# Editing a nanobody against a BrnT family toxin

Target, a BrnT family toxin from Curvibacter: MVELEYDLLKNEANIRDRGLSYEWVRQFDFESSLIWQDTRQHYSEARYIALGLIGSRAHVVVYAETDRGIRVISFRKANHREQRRYEQETQSRNG

Starting nanobody, numbered sequentially along its chain: QVQLVESGGGLVQAGGSLRLSCAASGRTDGLILMGWFRQAQGKEREFVATILIAPGITYYTNSVKGRFTISRDDATNTVYLQMNSLKPEDTAIYYCAAAPENRGSLVPNEDHYDYWGQGTQVTVSS

Predicted complex (target, then binder):
């Protein structure tokens, strides 16, 4: 079982600002997601960006690996370009 | 770049067990996906198992579920395939594969893996 960690104040802010609880990452479909390493900065730990689904809607999770699962750093709905990228990259492979 | 070296193959009686190892070296800090494929003589190479390194999710082809377990040693960047209850149909060359990204794993495709090992032979006698 993947365990979920996060900063409680960041989660409260995300709920207030975006209407999204980090707890919803438990429903995120990592298996079918586009995932790559976040290289925008030299982090002290590896960070990952996942673009994938909760239900039928694409979301973006930024996270780090922990001993027992992941720590959520950022969580939001995908924008239009990201939703399209997800659809194009995953749907065209079924043809 | 990344080099993958498989070990642990061999000859085993049906019902027996083997553990394959895949040691990754080089620029391994960016790897996200590591897995195993196999190719029986006269057949296409087929997916066996994969591990999404973060968050540690595993995925198996149906014919090996419950018999094979993929796992990872975080400290050594080594991935294992524990193969139990082996059948003659498992006879194949087993290849380790890795990628620096996941491109949707619903239907694992060898085109999604960038790095490959040389393979190790597994032979299961009846």
């Amino acid at each position: 079982m993947v365990e979920l960690e996060y900063d409680l104040l960041k989660n409260e802010a995300n709920i207030r600002d975006r209407g999204l609880s980090y707890e919803w990452v438990r429903q995120f479909d990592f298996e079918s997601s586009l995932i790559w390493q976040d290289t925008r900065q030299h982090y002290s730990e590896a960070r990952y960006i996942a673009l994938g689904l909760i239900g039928s809607r694409a979301h973006v999770v930024v996270y780090a690996e922990t001993d027992r699962g992941i720590r959520v750093i950022s969580f939001r709905k995908a924008n239009h370009r990201e939703q399209r990228r997800y659809e194009q990259e995953t749907q065209s492979r079924n043809g | 770049q990344v080099q993958l070296v498989e070990s642990g193959g061999g000859l085993v009686q049906a019902g027996g067990s083997l553990r394959l190892s895949c040691a990754a070296s080089g620029r391994t800090d960016g790897l996200i996906l590591m897995g195993w494929f196999r190719q029986a003589q006269g057949k296409e190479r087929e997916f066996v198992a994969t591990i999404l390194i973060a968050p540690g999710i595993t995925y198996y082809t149906n014919s090996v579920k419950g018999r094979f377990t993929i796992s990872r040693d975080d400290a050594t960047n080594t991935v294992y395939l524990q193969m139990n209850s082996l059948k003659p149909e498992d006879t194949a060359i087993y290849y380790c594969a890795a990628a620096p990204e996941n491109r949707g794993s619903l239907v694992p495709n060898e085109d999604h893996y960038d790095y490959w090992g040389q393979g190790t032979q597994v032979t299961v006698s009846s």

All structures here are computer models, and the binding outcomes drawn from them are predictions rather than measurements.

## A54V and R103I

What happens when the binder takes A54V in CDR2 and R103I in CDR3?

The pair is predicted to impair binding. Originally, A54 rests against target Y48 and E65 and hydrogen-bonds through its backbone to Y63, while R103 lies near the like-charged target R93. The mutant cannot be placed reliably, so its contacts offer no explanation. The starting design remains the current lead.

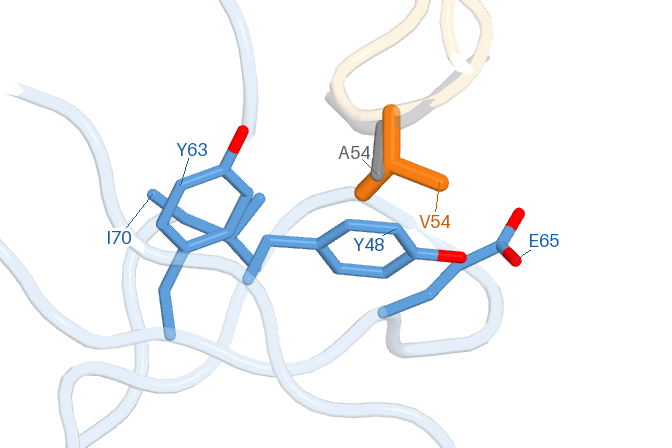
A54V near target Y48, Y63, E65 and I70, with the old side chain gray, the new one orange and target residues blue. Throughout, dashed lines are the polar contacts of just the one model drawn; the text follows the consensus of the predictions, so the two can differ.

## I32V and G104F

How does the binder fare with I32V in CDR1 and G104F in CDR3?

The result is a predicted loss. Beforehand, I32 contacts target I35, W36 and Y48, and G104 makes a backbone-to-backbone hydrogen bond with target S33. A bulky ring might disturb that close approach, but the mutant's position is uncertain and neither edit is isolated.

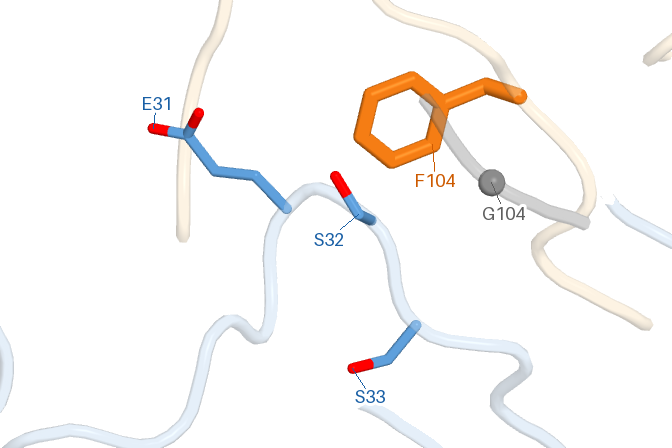
G104F beside target E31, S32 and S33.

## N102W and R103W

What do two tryptophans in CDR3, N102W and R103W, do?

They are predicted to be very harmful. Binder N102 hydrogen-bonds to the backbone of target E31, S33 and I35. Two large rings may be hard to fit here, though the model settles on no dependable arrangement to confirm it.

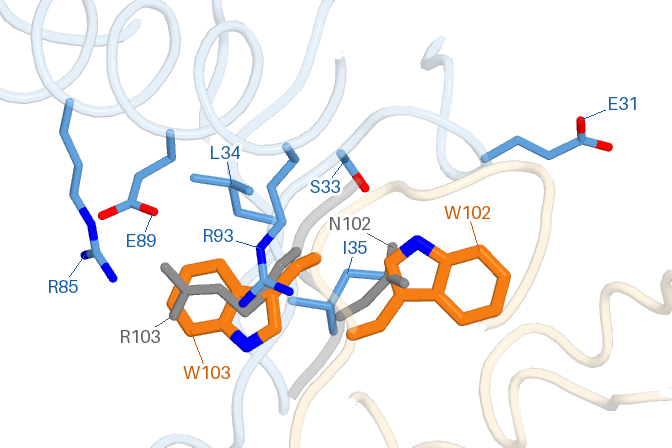
N102W and R103W with target E31, S33, L34, I35, R85, E89 and R93.

## G104K

What is the effect of G104K alone?

It brings a large predicted loss, and the binder has no reliable placement. Glycine lacks a side chain and can adopt backbone angles that other residues resist. Either property may be needed for its bond to target S33.

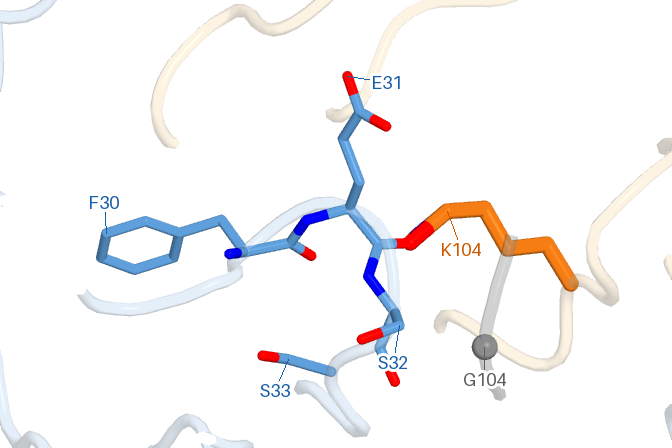
G104K near target F30, E31, S32 and S33.

## A54V and N102Y

What if A54V is paired with N102Y?

This mutant is predicted to improve binding and becomes the current lead. V54 keeps alanine's contacts and adds packing against target Y63. Y102 gives up the hydrogen bond to target S33, keeps those to E31 and I35, and lies against all three residues.

Elsewhere, binder G104 gains a backbone hydrogen bond to target R93, while binder L52 and P55 lose contact with target F30 and I70, respectively. Fuller packing around preserved backbone bonds may explain the gain, but the edits share the credit.

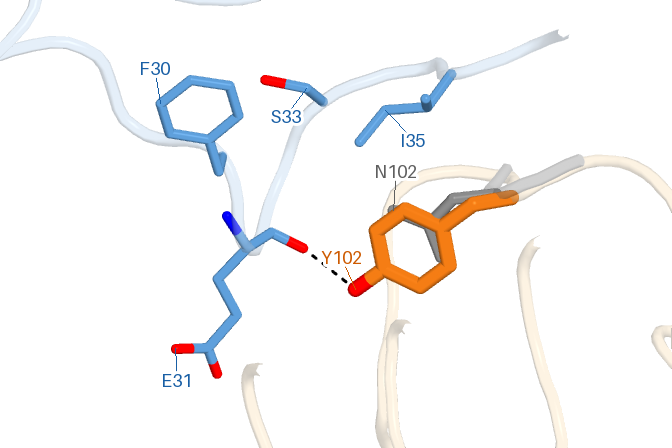
N102Y with target F30, E31, S33 and I35.

## I32V

How does I32V do by itself?

It yields a predicted gain and is carried forward. Valine, one carbon smaller, stays against the aromatic target residues W36 and Y48 but no longer reaches I35. A lost contact does not itself explain a gain, though the smaller side chain may fit more easily. The result also casts suspicion on G104F in the earlier pairing.

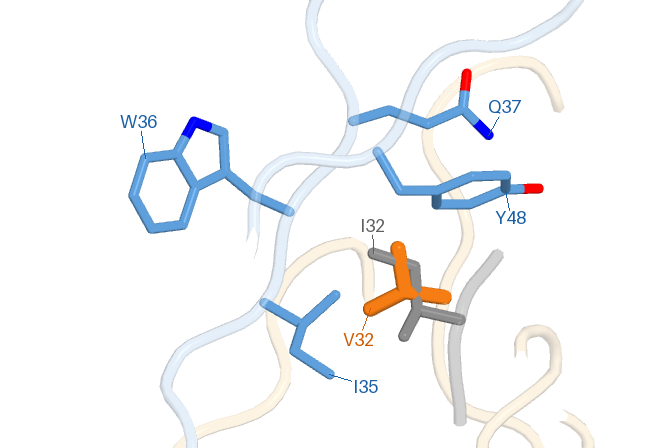
I32V among target I35, W36, Q37 and Y48.

## G30D and P55Q

What follows from G30D in CDR1 and P55Q in CDR2?

Together they are predicted to impair binding severely. D30 settles against target Q37, which glycine only grazed, and both it and binder D29 form backbone hydrogen bonds there. Q55 keeps proline's contact with target F30 but loses V2. It also hydrogen-bonds to target Y63, while binder V54 loses its backbone bond to that residue. The new polar contacts may be poor compensation for proline's rigidity and nonpolar packing, although G30D could also be responsible.

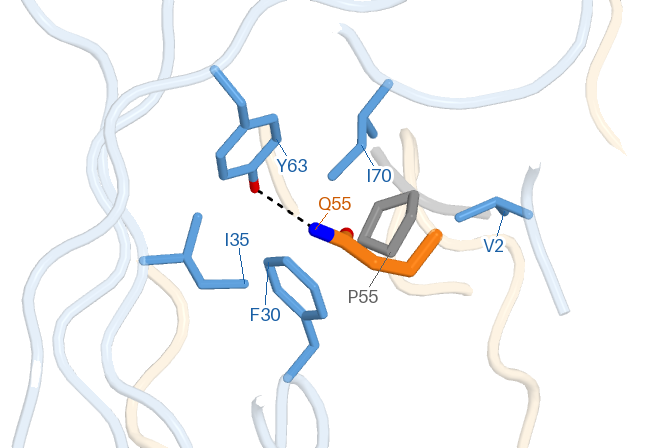
P55Q with target V2, F30, I35, Y63 and I70.

## P100Q and E101I

How does CDR3 respond to P100Q and E101I?

The pair is predicted to be helpful, and both edits join the current lead. Q100, like the proline before it, only brushes the target. E101 had slight contact with target I35 and W36, whereas I101 packs against L34, a natural hydrophobic partner. Binder R103 also gains a salt bridge to target E89. These contacts plausibly account for the gain, but neither edit is tested alone.

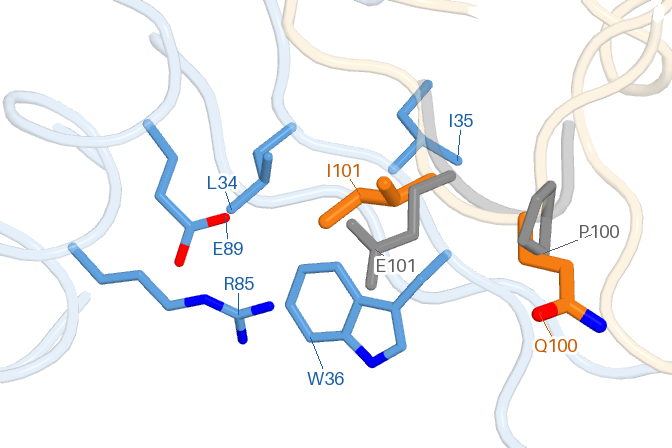
E101I and P100Q near target L34, I35, W36, R85 and E89.

## V54F and S105Y

What comes of the aromatic edits V54F and S105Y?

The outcome is a large predicted loss. F54 retains valine's contacts with target Y48, Y63 and E65, but neighboring binder P55 loses target V2. In CDR3, S105 only skimmed target E31, while Y105 lies against Q91. Phenylalanine may nudge CDR2 out of place, though the contacts do not fully explain so large a drop.

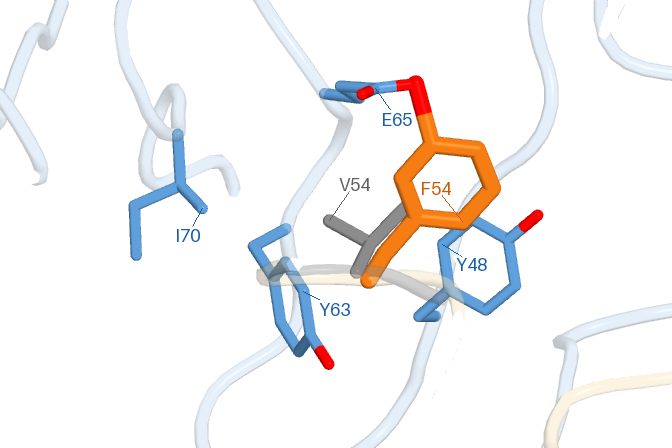
V54F with target Y48, Y63, E65 and I70.

## D29E and E110P

Where do D29E in CDR1 and E110P in CDR3 leave the design?

Predicted binding is about the same, so the current lead stays. Binder residue 29 rests on target T39 with either acidic side chain, and residue 110 has no lasting target contact before or after.

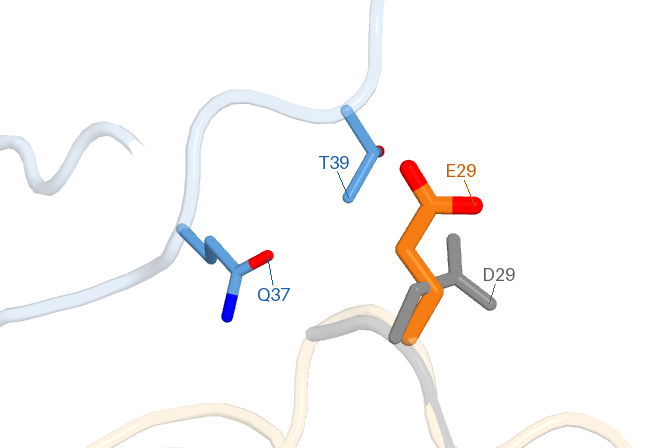
D29E beside target Q37 and T39.

## N109S and E110P

What about N109S together with E110P?

These edits are predicted to be harmless, but they offer no gain and are not kept. Neither CDR3 position consistently touches the target in either form, which probably explains the tolerance.

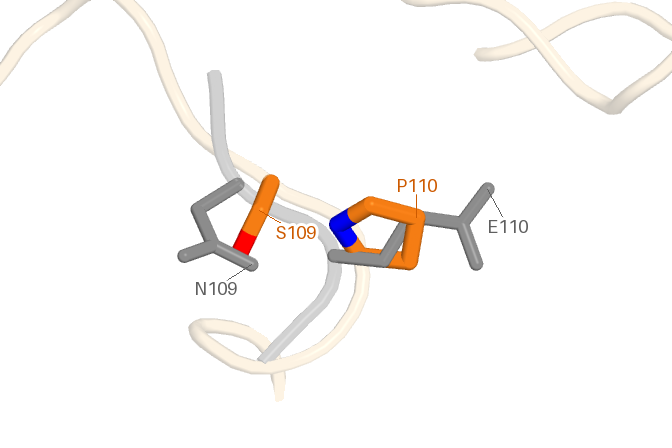
N109S and E110P, with no target residue close enough to be drawn.

## D29E

What does D29E do without a partner?

It is predicted to be neutral and is left out. Glutamate adds one carbon while preserving the charge and the contact with target T39, so the extra reach appears to add nothing.

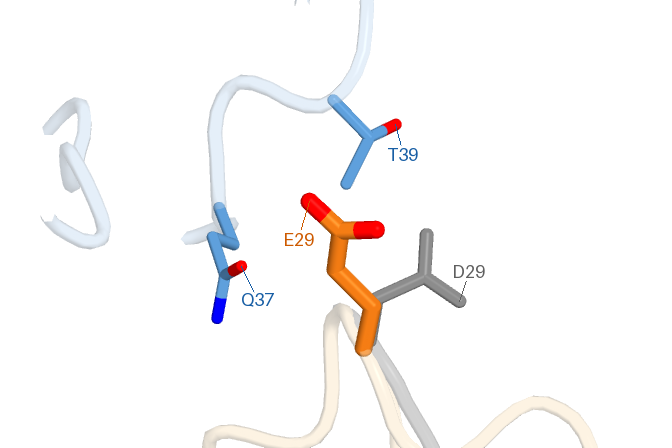
D29E near target Q37 and T39.

## D29E and S105R

How does D29E perform alongside S105R?

Predicted binding hardly changes, and neither edit is adopted. E29 still meets target T39, while R105 replaces serine's faint contact with target E31 with a hydrogen bond to S32. Binder I57 picks up target F30, and binder L106 shifts from target E31 to T90. Contacts are rearranged with no apparent net benefit.

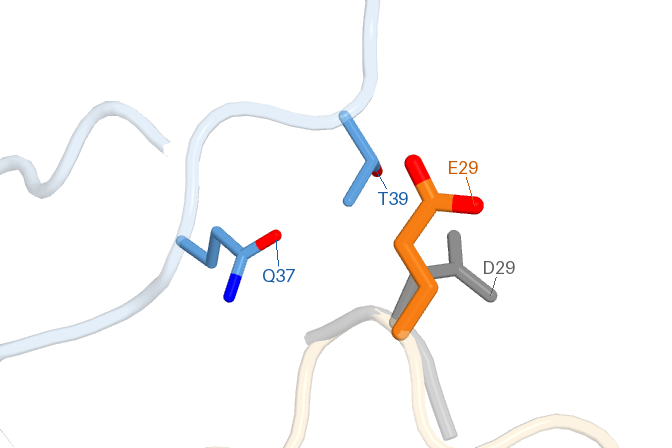
D29E with target Q37 and T39.

## G104A and L106V

What results from G104A and L106V in CDR3?

They are predicted to be harmful. A104 loses the backbone bond to target S33 and only grazes E31, while V106 gives up leucine's packing on E31. New contacts from binder I57 to target F30 and from binder R103 to target E89 do not compensate. L106V may contribute, but every replacement of G104 has accompanied a loss, suggesting that even a methyl group is unwelcome.

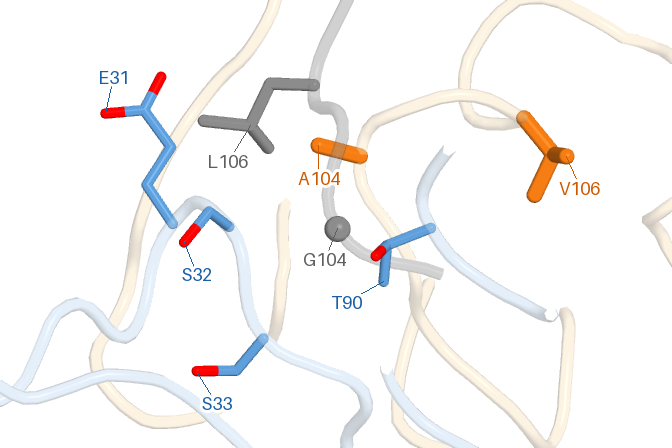
G104A and L106V near target E31, S32, S33 and T90.

## Y102N and S105P

What happens with Y102N and S105P?

The mutant shows a large predicted loss. N102 keeps the contacts with target I35 and regains the hydrogen bond to S33, but loses tyrosine's bond and packing with E31. P105, like serine, has little contact, and binder L52 recovers target F30. Losing the grip on E31 may matter, as may proline's constraint on the backbone next to binder G104.

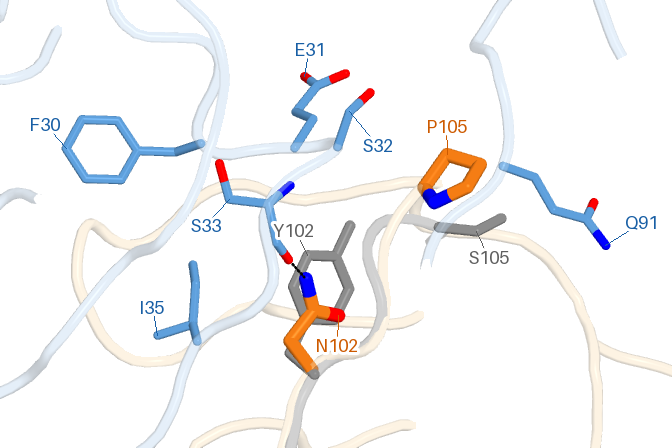
Y102N and S105P with target F30, E31, S32, S33, I35 and Q91.

## R103I

How does R103I fare alone?

It is predicted to impair binding and is not kept. Isoleucine preserves arginine's packing against target L34 but cannot form the salt bridge to E89. That charge pair is therefore the likely value of arginine in the current lead.

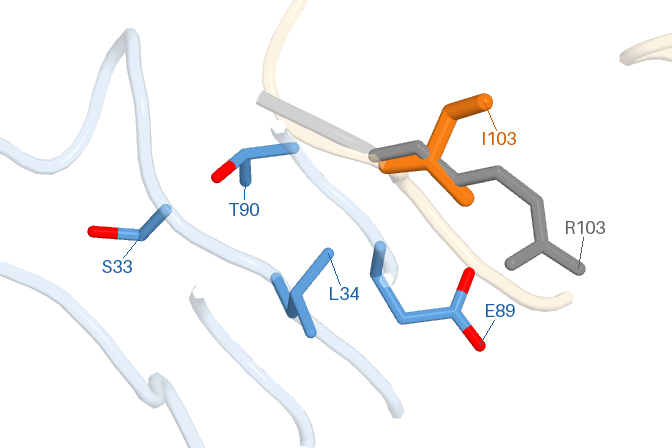
R103I near target S33, L34, E89 and T90.

## The overall best design

Which design comes out ahead?

It carries I32V, A54V, P100Q, E101I and N102Y. Its modeled interface is confident, and it is predicted to bind far better than the starting design.

Its sequence is: QVQLVESGGGLVQAGGSLRLSCAASGRTDGLVLMGWFRQAQGKEREFVATILIVPGITYYTNSVKGRFTISRDDATNTVYLQMNSLKPEDTAIYYCAAAQIYRGSLVPNEDHYDYWGQGTQVTVSS

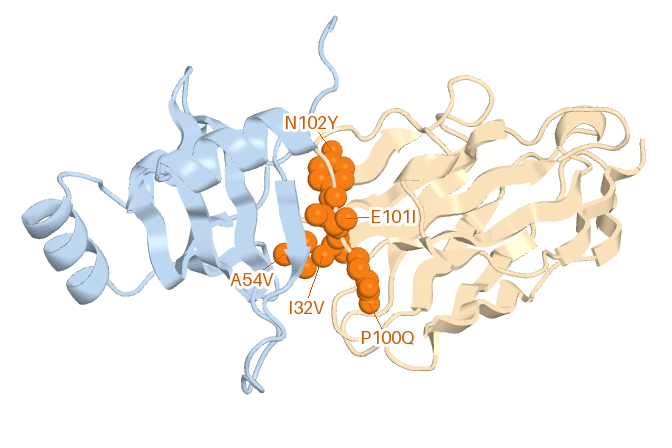
The final complex, with the target pale blue, the binder pale orange and side chains that differ from the start as orange spheres.

## What this target wants

What do the predictions favor in a binder?

They favor a CDR3 that follows the target backbone from E31 to I35. Binder Y102 packs and hydrogen-bonds at E31 and I35, glycine at 104 bonds to S33, and L106 rests on E31. A hydrophobic I101 meets target L34, as does R103, whose positive charge pairs with target E89.

Elsewhere, they favor compact nonpolar side chains: binder V32 against target W36 and Y48, V54 against Y48, Y63 and E65, and P55 against V2 and F30. The model also retains a salt bridge from framework R72 to target E65, though no edit tests it. Binder positions 29, 109 and 110 tolerate the edits tried, and 105 accepts arginine.

The clearest things to avoid are replacing binder G104 and removing the charge at 103. Phenylalanine at 54, glutamine at 55 and paired tryptophans at 102 and 103 also accompany large predicted losses, though none of these edits is tested alone.